# Reshaping a nanobody against a DUF2132 domain-containing protein

The target is a DUF2132 domain-containing protein, or one domain of it: MHHDPLHGVKLAEILTLLEKTLGWKTMGETLNINCFINHPRLKSSLTFLRKTPWARTKVEILYLKTFHAHHPATKKLVRNLIEQKKNNTPQKAPEADTFNWPNLKNK

The binder starts as this 114-residue nanobody: QVQLVESGGGLVQVGGSLRLSCVVSGSGSILGELGWYRQAPGKRREMVADISILGVAKYAGSVKGRFTISRDNAKKTSYLQMNNVKPEDTGVYYCRLDTLDGYWGQGTQVTVSS

Predicted starting complex, target first:
């Protein structure tokens, strides 16, 4: 049996456990994910993550570092996830939470 | 921007105790492993202790049973309690925060004297 701390773990379980442990605000600030900061809800956050590979990858990395920091497979998994995120990061796309931002203040 | 500032280093006699602190400053979160590393002159930087977000600690064999790492997430601080210090514990001690990015402190000197 392969001892992979991500094997068989659903995204909903990951998000639920992270939220219970760290809270939405802390997660959003750490990961730079606005939908965790602005009116966060489990269902909408799951929908966002399922459609947004770079954000999902950040959440999976945080899960590994929070709950499996010392697991032998974690370093390799994190390295692989970072490479996956690099390949899947969209060019300057807005976040999948489709909230229309007002004009941002400069600096 | 996240910055790490170590303190508490200095001169300590063999068998004595010293407590190092690492304060994370700036707007960043401390959601990652907090670690302590050390480097003696002419040697490679080595891991001393590491503590997960949940407080699960891991130690180098050379310090196990003598050093204790802890963290206070409300104060954004990591601590390294050094007990029963030995001459080989002499070196510069660096704090590390390993989030999605890795951050290092500037280091604090620990010198163990006879």
């Amino acid at each position: 049996m392969h001892h992979d701390p991500l094997h068989g773990v659903k995204l909903a379980e990951i998000l639920t456990l992270l939220e219970k442990t760290l809270g939405w605000k802390t997660m959003g600030e750490t990961l730079n994910i606005n939908c965790f900061i602005n009116h966060p809800r489990l269902k909408s956050s799951l929908t966002f993550l399922r459609k947004t590979p770079w954000a999902r990858t950040k959440v999976e990395i945080l899960y590994l570092k929070t709950f499996h920091a010392h697991h032998p497979a974690t370093k390799k998994l994190v390295r692989n996830l970072i490479e996956q995120k690099k390949n899947n990061t969209p060019q300057k796309a807005p976040e999948a939470d489709t909230f229309n931002w007002p004009n941002l203040k400069n600096k | 921007q996240v910055q790490l500032v170590e303190s508490g280093g200095g001169l300590v006699q063999v068998g004595g105790s010293l407590r190092l602190s690492c304060v994370v400053s700036g707007s960043g979160s401390i959601l990652g492993e907090l670690g302590w590393y050390r480097q003696a002159p002419g040697k490679r930087r080595e891991m001393v202790a590491d503590i997960s977000i949940l407080g699960v600690a891991k130690y180098a064999g050379s310090v196990k049973g003598r050093f204790t790492i802890s963290r206070d997430n409300a104060k954004k601080t990591s601590y390294l309690q050094m007990n029963n210090v030995k001459p080989e514990d002499t070196g510069v001690y660096y704090c590390r925060l390993d989030t999605l990015d890795g951050y290092w402190g500037q280091g604090t000197q620990v010198t163990v004297s006879s």

The site is mostly helical, taking in target T21, L22, T26, E29, T30, L31, K58, I61, L62, K65, T66 and F67, with A69 and H70 in a loop. The nanobody reaches it with CDR1, CDR2 and CDR3. Numbering runs sequentially along each chain and follows no antibody scheme.

Every structure and every effect on binding here is computed, not measured. Each variant is built from and compared with the parent sequence, the best design up to that point.

## E33I+L100M

Might E33I+L100M be expected to bind the target more poorly? No; it is predicted to bind better, and it becomes the parent sequence.

In CDR1, E33 forms a salt bridge with target K65 and touches A69, whereas I33 makes nonpolar contact with both. In CDR3, L100 rests against target K58 and I61; the longer, flexible methionine also reaches target L31 and L62. Broader hydrophobic contact plausibly outweighs the lost salt bridge, but the pose shifts and neither replacement is tested alone.

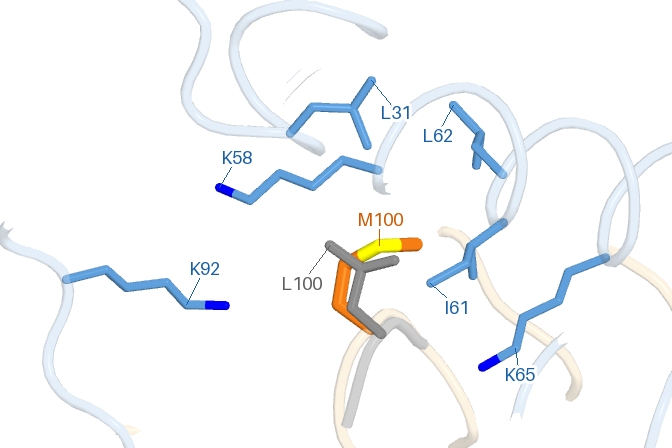
L100M near target L31, K58, I61 and L62, with the old binder laid onto the new pose, the old side chain gray, the new one orange and target residues blue. Throughout, dashed lines are the polar contacts of just the one model drawn; the description keeps to bonds found in a majority of the models.

## L31F+R96Y

Is L31F+R96Y a predicted improvement over the parent sequence? No, it is on par, and the parent stays.

The binder's L31, in CDR1, lies against target L22, T26 and T30. Phenylalanine keeps L22 and T26 but loses T30, so the ring brings no new partner. CDR3 position 96 has no steady target contact as arginine or tyrosine.

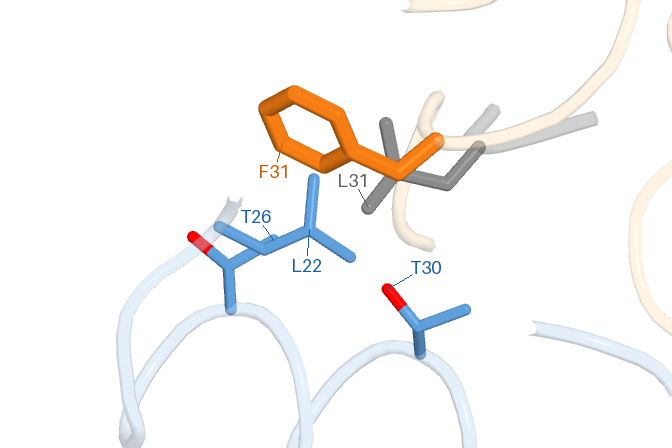
L31F beside target L22, T26 and T30.

## L54F

Would you expect L54F to loosen the binder's hold? Yes, the predicted hold is far looser, and the variant is dropped.

L54, in CDR2, nestles against target T66 and F67. With phenylalanine, no reliable bound arrangement emerges. Both residues are hydrophobic, so the rigid ring may simply be the wrong size or shape for this spot.

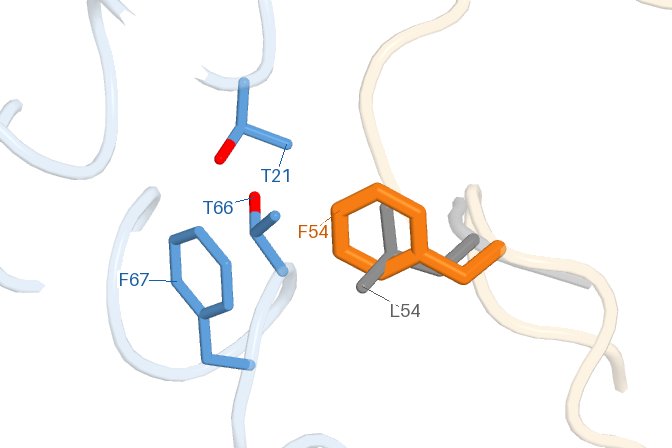
L54F with target T21, T66 and F67.

## G32L+K58G

Does G32L+K58G weaken or strengthen the modelled grip? It strengthens it greatly, and this variant is the new parent sequence.

G32, in CDR1, has no steady contact, while leucine there reaches target L62 and K65. In CDR2, the binder's K58 leans on target H70; glycine instead hydrogen-bonds to H70 through its backbone. The pose shifts: binder I30 gains contact with target T26, as binder L31 loses T26 and I53 loses T66. Filling a gap with leucine and letting the backbone approach H70 could both help, and their shares cannot be separated.

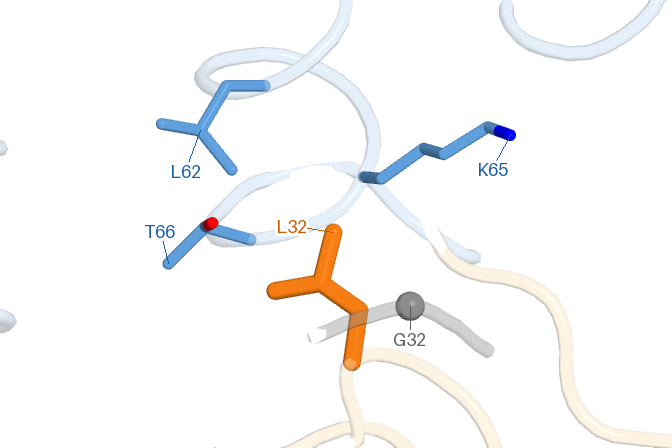
G32L next to target L62, K65 and T66.

## L54N+V56T

Is L54N+V56T predicted to bind better, worse or the same as the parent sequence? Worse, so it is not kept.

Both replacements put polar groups into CDR2. N54 only grazes target T66 and F67, where leucine sits snugly, while T56 keeps valine's contact with H70. The contacts suggest that the cost lies at position 54, since an amide is a poor partner for a phenyl ring.

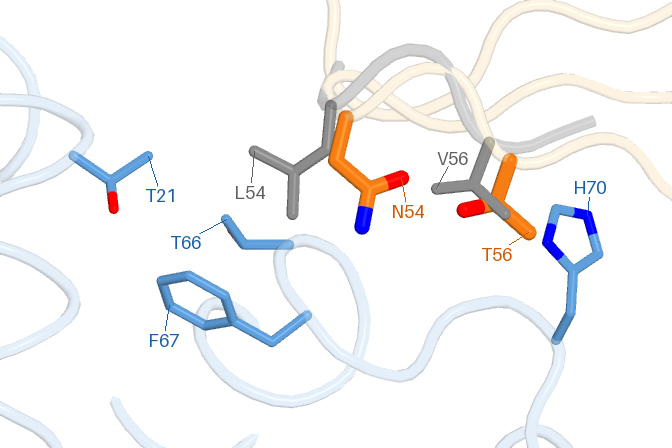
L54N+V56T among target T21, T66, F67 and H70.

## V56T

Might V56T alone be expected to bind more poorly? No; binding should be similar, and the parent is retained.

Threonine has nearly the shape of valine and meets target H70 just as valine does. Its tolerance here points to L54N as the likely cause of the previous loss.

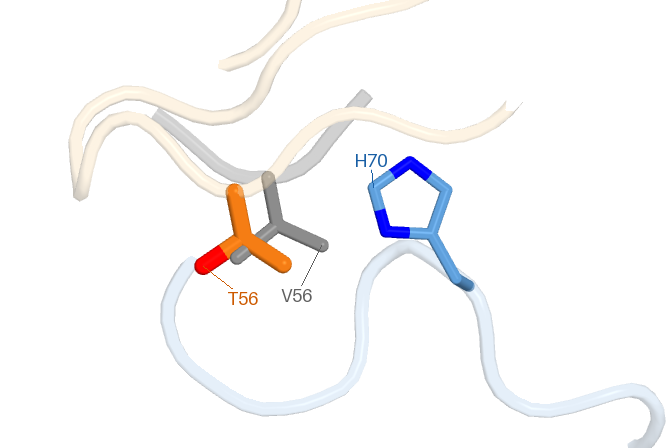
V56T beside target H70.

## L54A+G58P

Does L54A+G58P improve on the parent sequence in the predictions? No, it is a large step backward and is discarded.

The short A54 loses target F67 and scarcely reaches T66. P58 touches H70, but the backbone hydrogen bond made by glycine is gone; proline has no amide hydrogen and restricts the backbone. Binder D50 also trades its hydrogen bond to H70 for simple contact, and I53 regains T66. Either replacement could account for the loss.

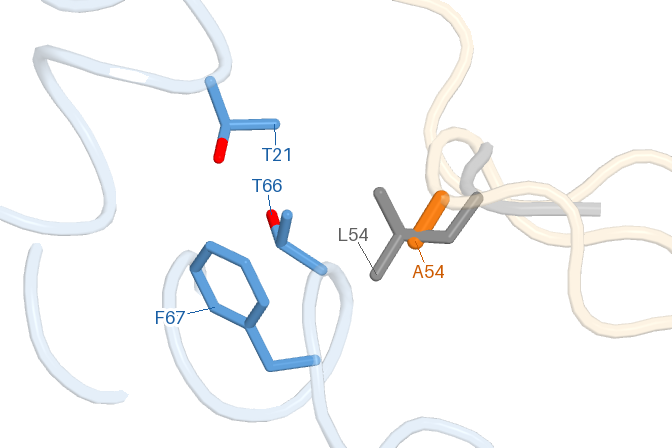
L54A with target T21, T66 and F67.

## S29E+I30D

Would you expect S29E+I30D to loosen the hold? Yes, the modelled hold loosens sharply, so the parent stands.

In CDR1, S29 touches target T30, and I30 covers L22, T26 and T30. The variant has no dependable pose. Aspartate would put a charge against a largely nonpolar patch, and both new acids might be repelled by target E29, though the pair leaves the cause open.

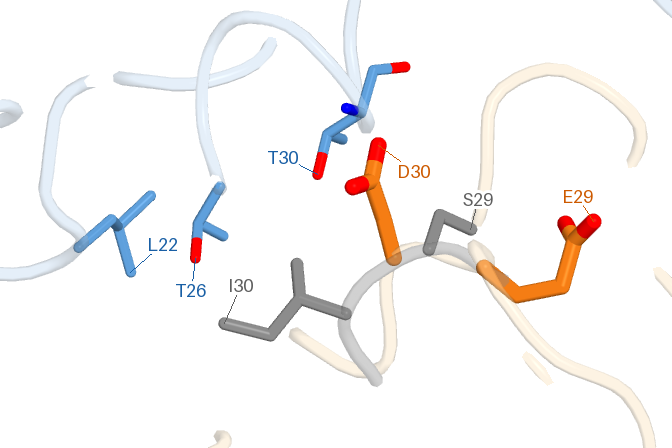
S29E+I30D near target L22, T26 and T30, with the variant laid onto the earlier design's pose.

## V56T+D101E

Does V56T+D101E weaken or strengthen the predicted grip? Neither; it is essentially unchanged, and the parent is kept.

T56 again preserves the contact with target H70. D101, in CDR3, only brushes target L104, and glutamate has no steady contact, so there seems little to lose there.

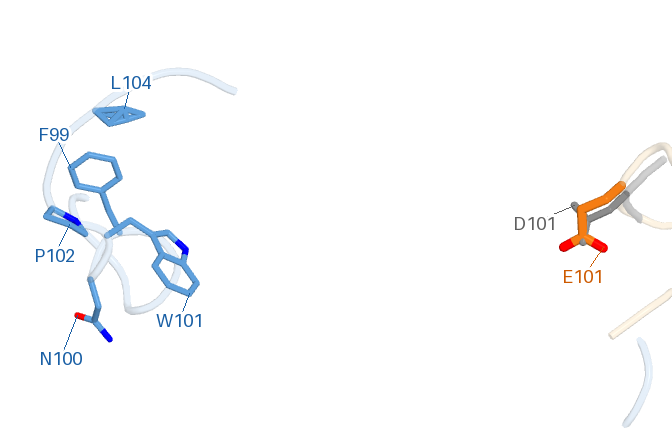
D101E near target F99, N100, W101, P102 and L104.

## L32Q

Is L32Q predicted to be better, worse or the same for binding? Far worse, and leucine stays.

L32 fits against target L62 and K65, whose long side chain offers a nonpolar stem. Glutamine is of similar size but polar, and with it the binder finds no convincing pose. This suggests that the position needs hydrophobic character as well as bulk.

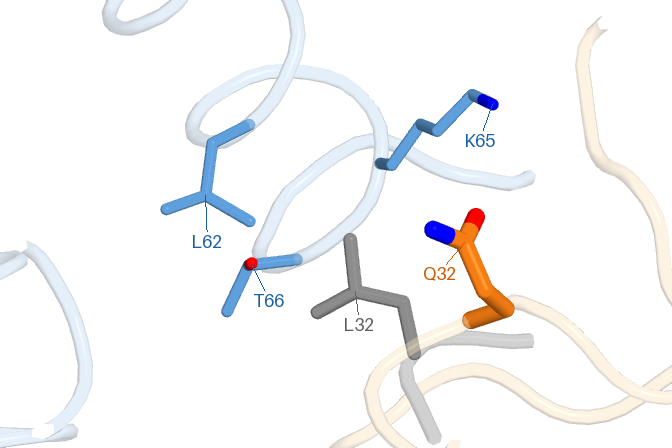
L32Q with target L62, K65 and T66.

## S29T+G58N

Might S29T+G58N be expected to bind more poorly? No; predicted binding is similar, and the parent is unchanged.

T29 gives up serine's contact with target T30. N58 lies against H70 in place of glycine's backbone hydrogen bond, and in a shifted pose binder I53 picks up target T66. That bond appears dispensable, at least when other contacts adjust.

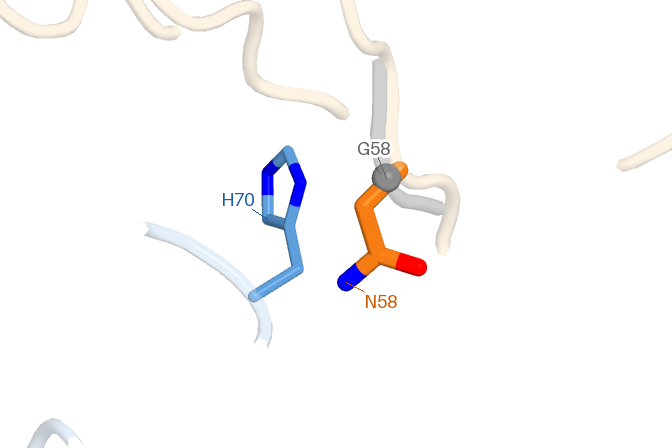
G58N beside target H70.

## S29L+D50S

Is S29L+D50S a predicted improvement over the parent sequence? No, it comes out level and is not adopted.

L29 has no steady contact, where serine touches target T30. In CDR2, D50 hydrogen-bonds to target H70; serine does so too and adds a backbone hydrogen bond, while binder V56 loses touch with H70. The histidine seems content with an uncharged polar partner.

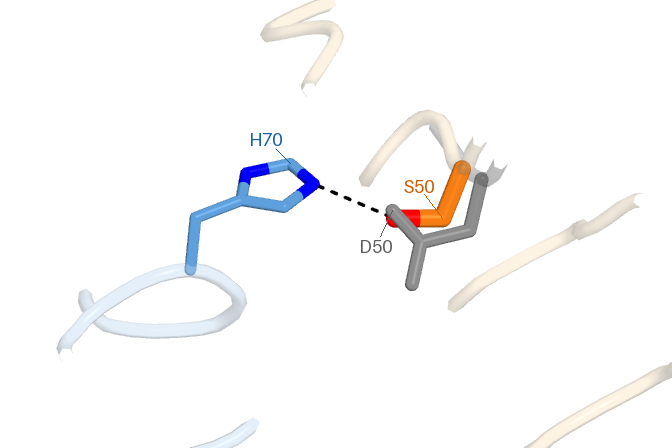
D50S beside target H70.

## D98V

Would you expect D98V to loosen the hold? Yes, a much looser hold is predicted, and aspartate is retained.

In the parent, D98 of CDR3 forms a salt bridge with target K65. Valine cannot, and the variant yields no trustworthy pose. With L32 and I33 lying against that lysine, its charged tip may depend on D98 for a partner, although a change in loop shape is also possible.

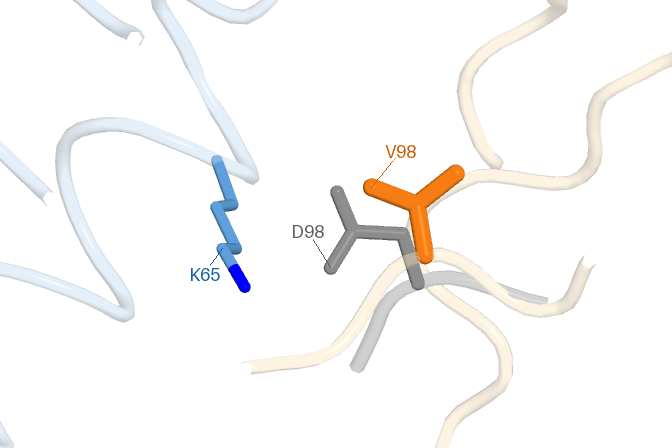
D98V near target K65, with the variant laid onto the earlier design's pose.

## G28I

Does G28I weaken or strengthen the computed grip? It strengthens it, and the variant takes over as the parent sequence.

Neither glycine nor isoleucine at this CDR1 position touches the target steadily, but the neighbouring binder S29 gains a hydrogen bond to target E29. The effect looks indirect: a branched residue narrows the backbone's options and may settle the loop in a useful shape.

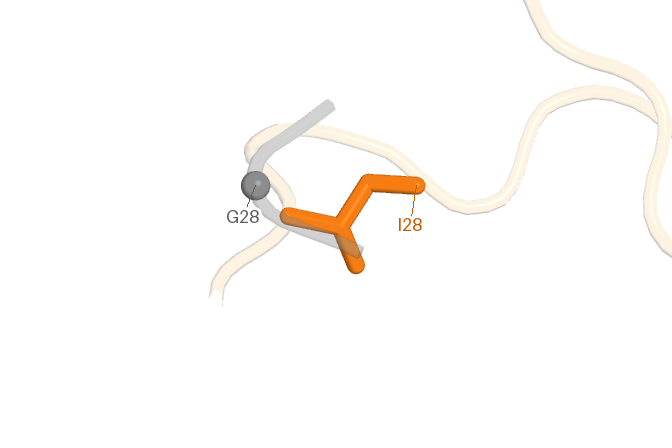
G28I, with no target residue close enough to be drawn.

## A57G

Is A57G predicted to be better, worse or the same as the parent sequence? The same, so alanine stays.

This CDR2 position just skims target H70 with either residue, and the methyl group appears to contribute little.

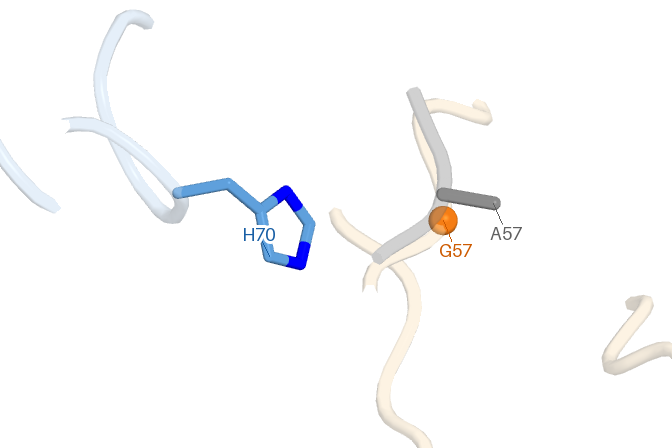
A57G near target H70.

## I30Q

Might I30Q be expected to bind more poorly? Yes, far poorer binding is expected, and it is set aside.

I30 spans target L22, T26 and T30, while glutamine keeps only T26. A leucine and threonine methyl groups presumably suit a branched hydrocarbon better than an amide. This also makes I30D a likely contributor to the earlier S29E+I30D result.

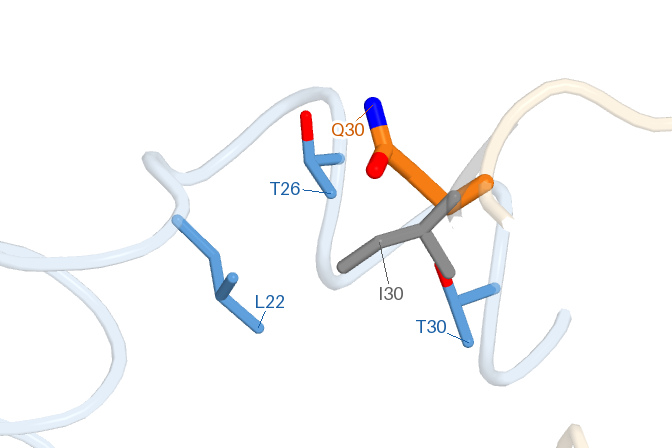
I30Q with target L22, T26 and T30.

## S52L

Is S52L a predicted improvement over the parent sequence? No, the two are on par, and serine remains.

S52, in CDR2, lightly touches target K65, T66, A69 and H70. Leucine makes firmer contact with A69 and H70, and binder L54 gains target T21. However, I33 loses A69 and G58 loses its backbone bond to H70, so the gains and losses seem to cancel.

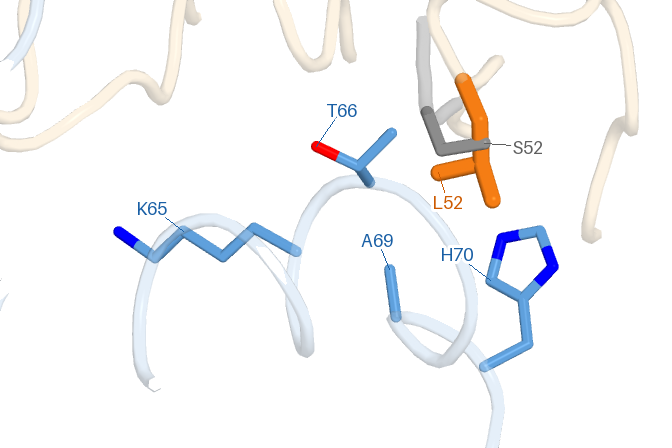
S52L among target K65, T66, A69 and H70.

## S52N+A57G

Would you expect S52N+A57G to loosen the hold? Yes, it loosens in the prediction, and the parent is kept.

N52 makes the same faint contacts as serine with target K65, T66, A69 and H70, and G57 still skims H70. Since A57G alone is neutral, S52N or the combination is probably responsible. The contacts do not show why.

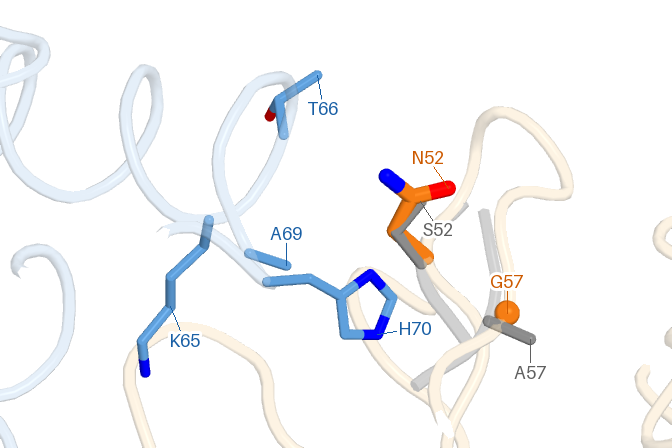
S52N+A57G near target K65, T66, A69 and H70.

## S29N+I53N

Does S29N+I53N weaken or strengthen the predicted grip? It weakens it, and the variant is not carried forward.

S29 hydrogen-bonds to target E29; asparagine bonds to that residue's backbone and rests against it. In CDR2, I53 brushes target L22 and T66, whereas N53 brushes only L22. The altered bond or the added polarity near L22 could be the cost, and the pair does not distinguish them.

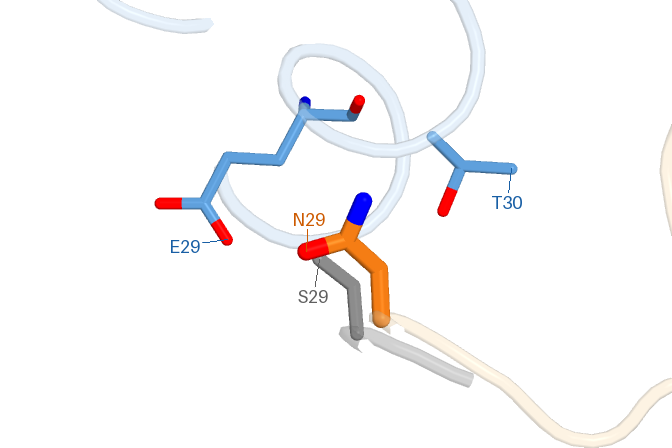
S29N beside target E29 and T30.

## The resulting design

The best design overall carries G28I+G32L+E33I+K58G+L100M: QVQLVESGGGLVQVGGSLRLSCVVSGSISILLILGWYRQAPGKRREMVADISILGVAGYAGSVKGRFTISRDNAKKTSYLQMNNVKPEDTGVYYCRLDTMDGYWGQGTQVTVSS

It is predicted to bind far better than the starting nanobody, with a confidently modelled interface.

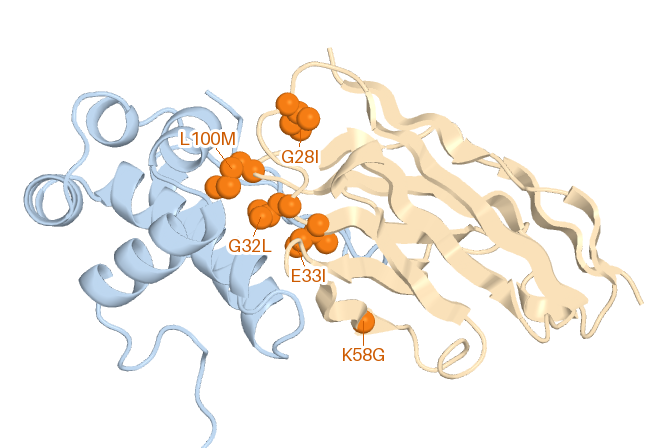
The final complex, with the target pale blue, the binder pale orange and the side chains that differ from the start as orange spheres.

## What this target wants

The predictions favor aliphatic side chains along the target's helices. Binder I30 covers target L22, T26 and T30; L32 meets L62, K65 and T66; I33 meets K65 and A69; L54 meets F67; and M100 reaches target L31, K58, I61 and L62. Single replacements support I30, L32 and L54, while I33 and M100 are tested only together.

Polar contacts complete the site. Target K65 takes a backbone hydrogen bond from binder T99, and the predictions favor keeping nearby D98. Target E29 bonds to binder S29, apparently helped by I28. Target H70 is met by binder D50, V56 and the G58 backbone, with some latitude: threonine is tolerated at 56, as are serine at 50 and asparagine at 58 in paired variants.

The predictions argue against polar residues at binder positions 30, 32 and 54, phenylalanine at 54 and valine at 98. The pairs L54A+G58P, S52N+A57G and S29N+I53N are also disfavored, and extra bulk at 31 or 52 brings no predicted gain.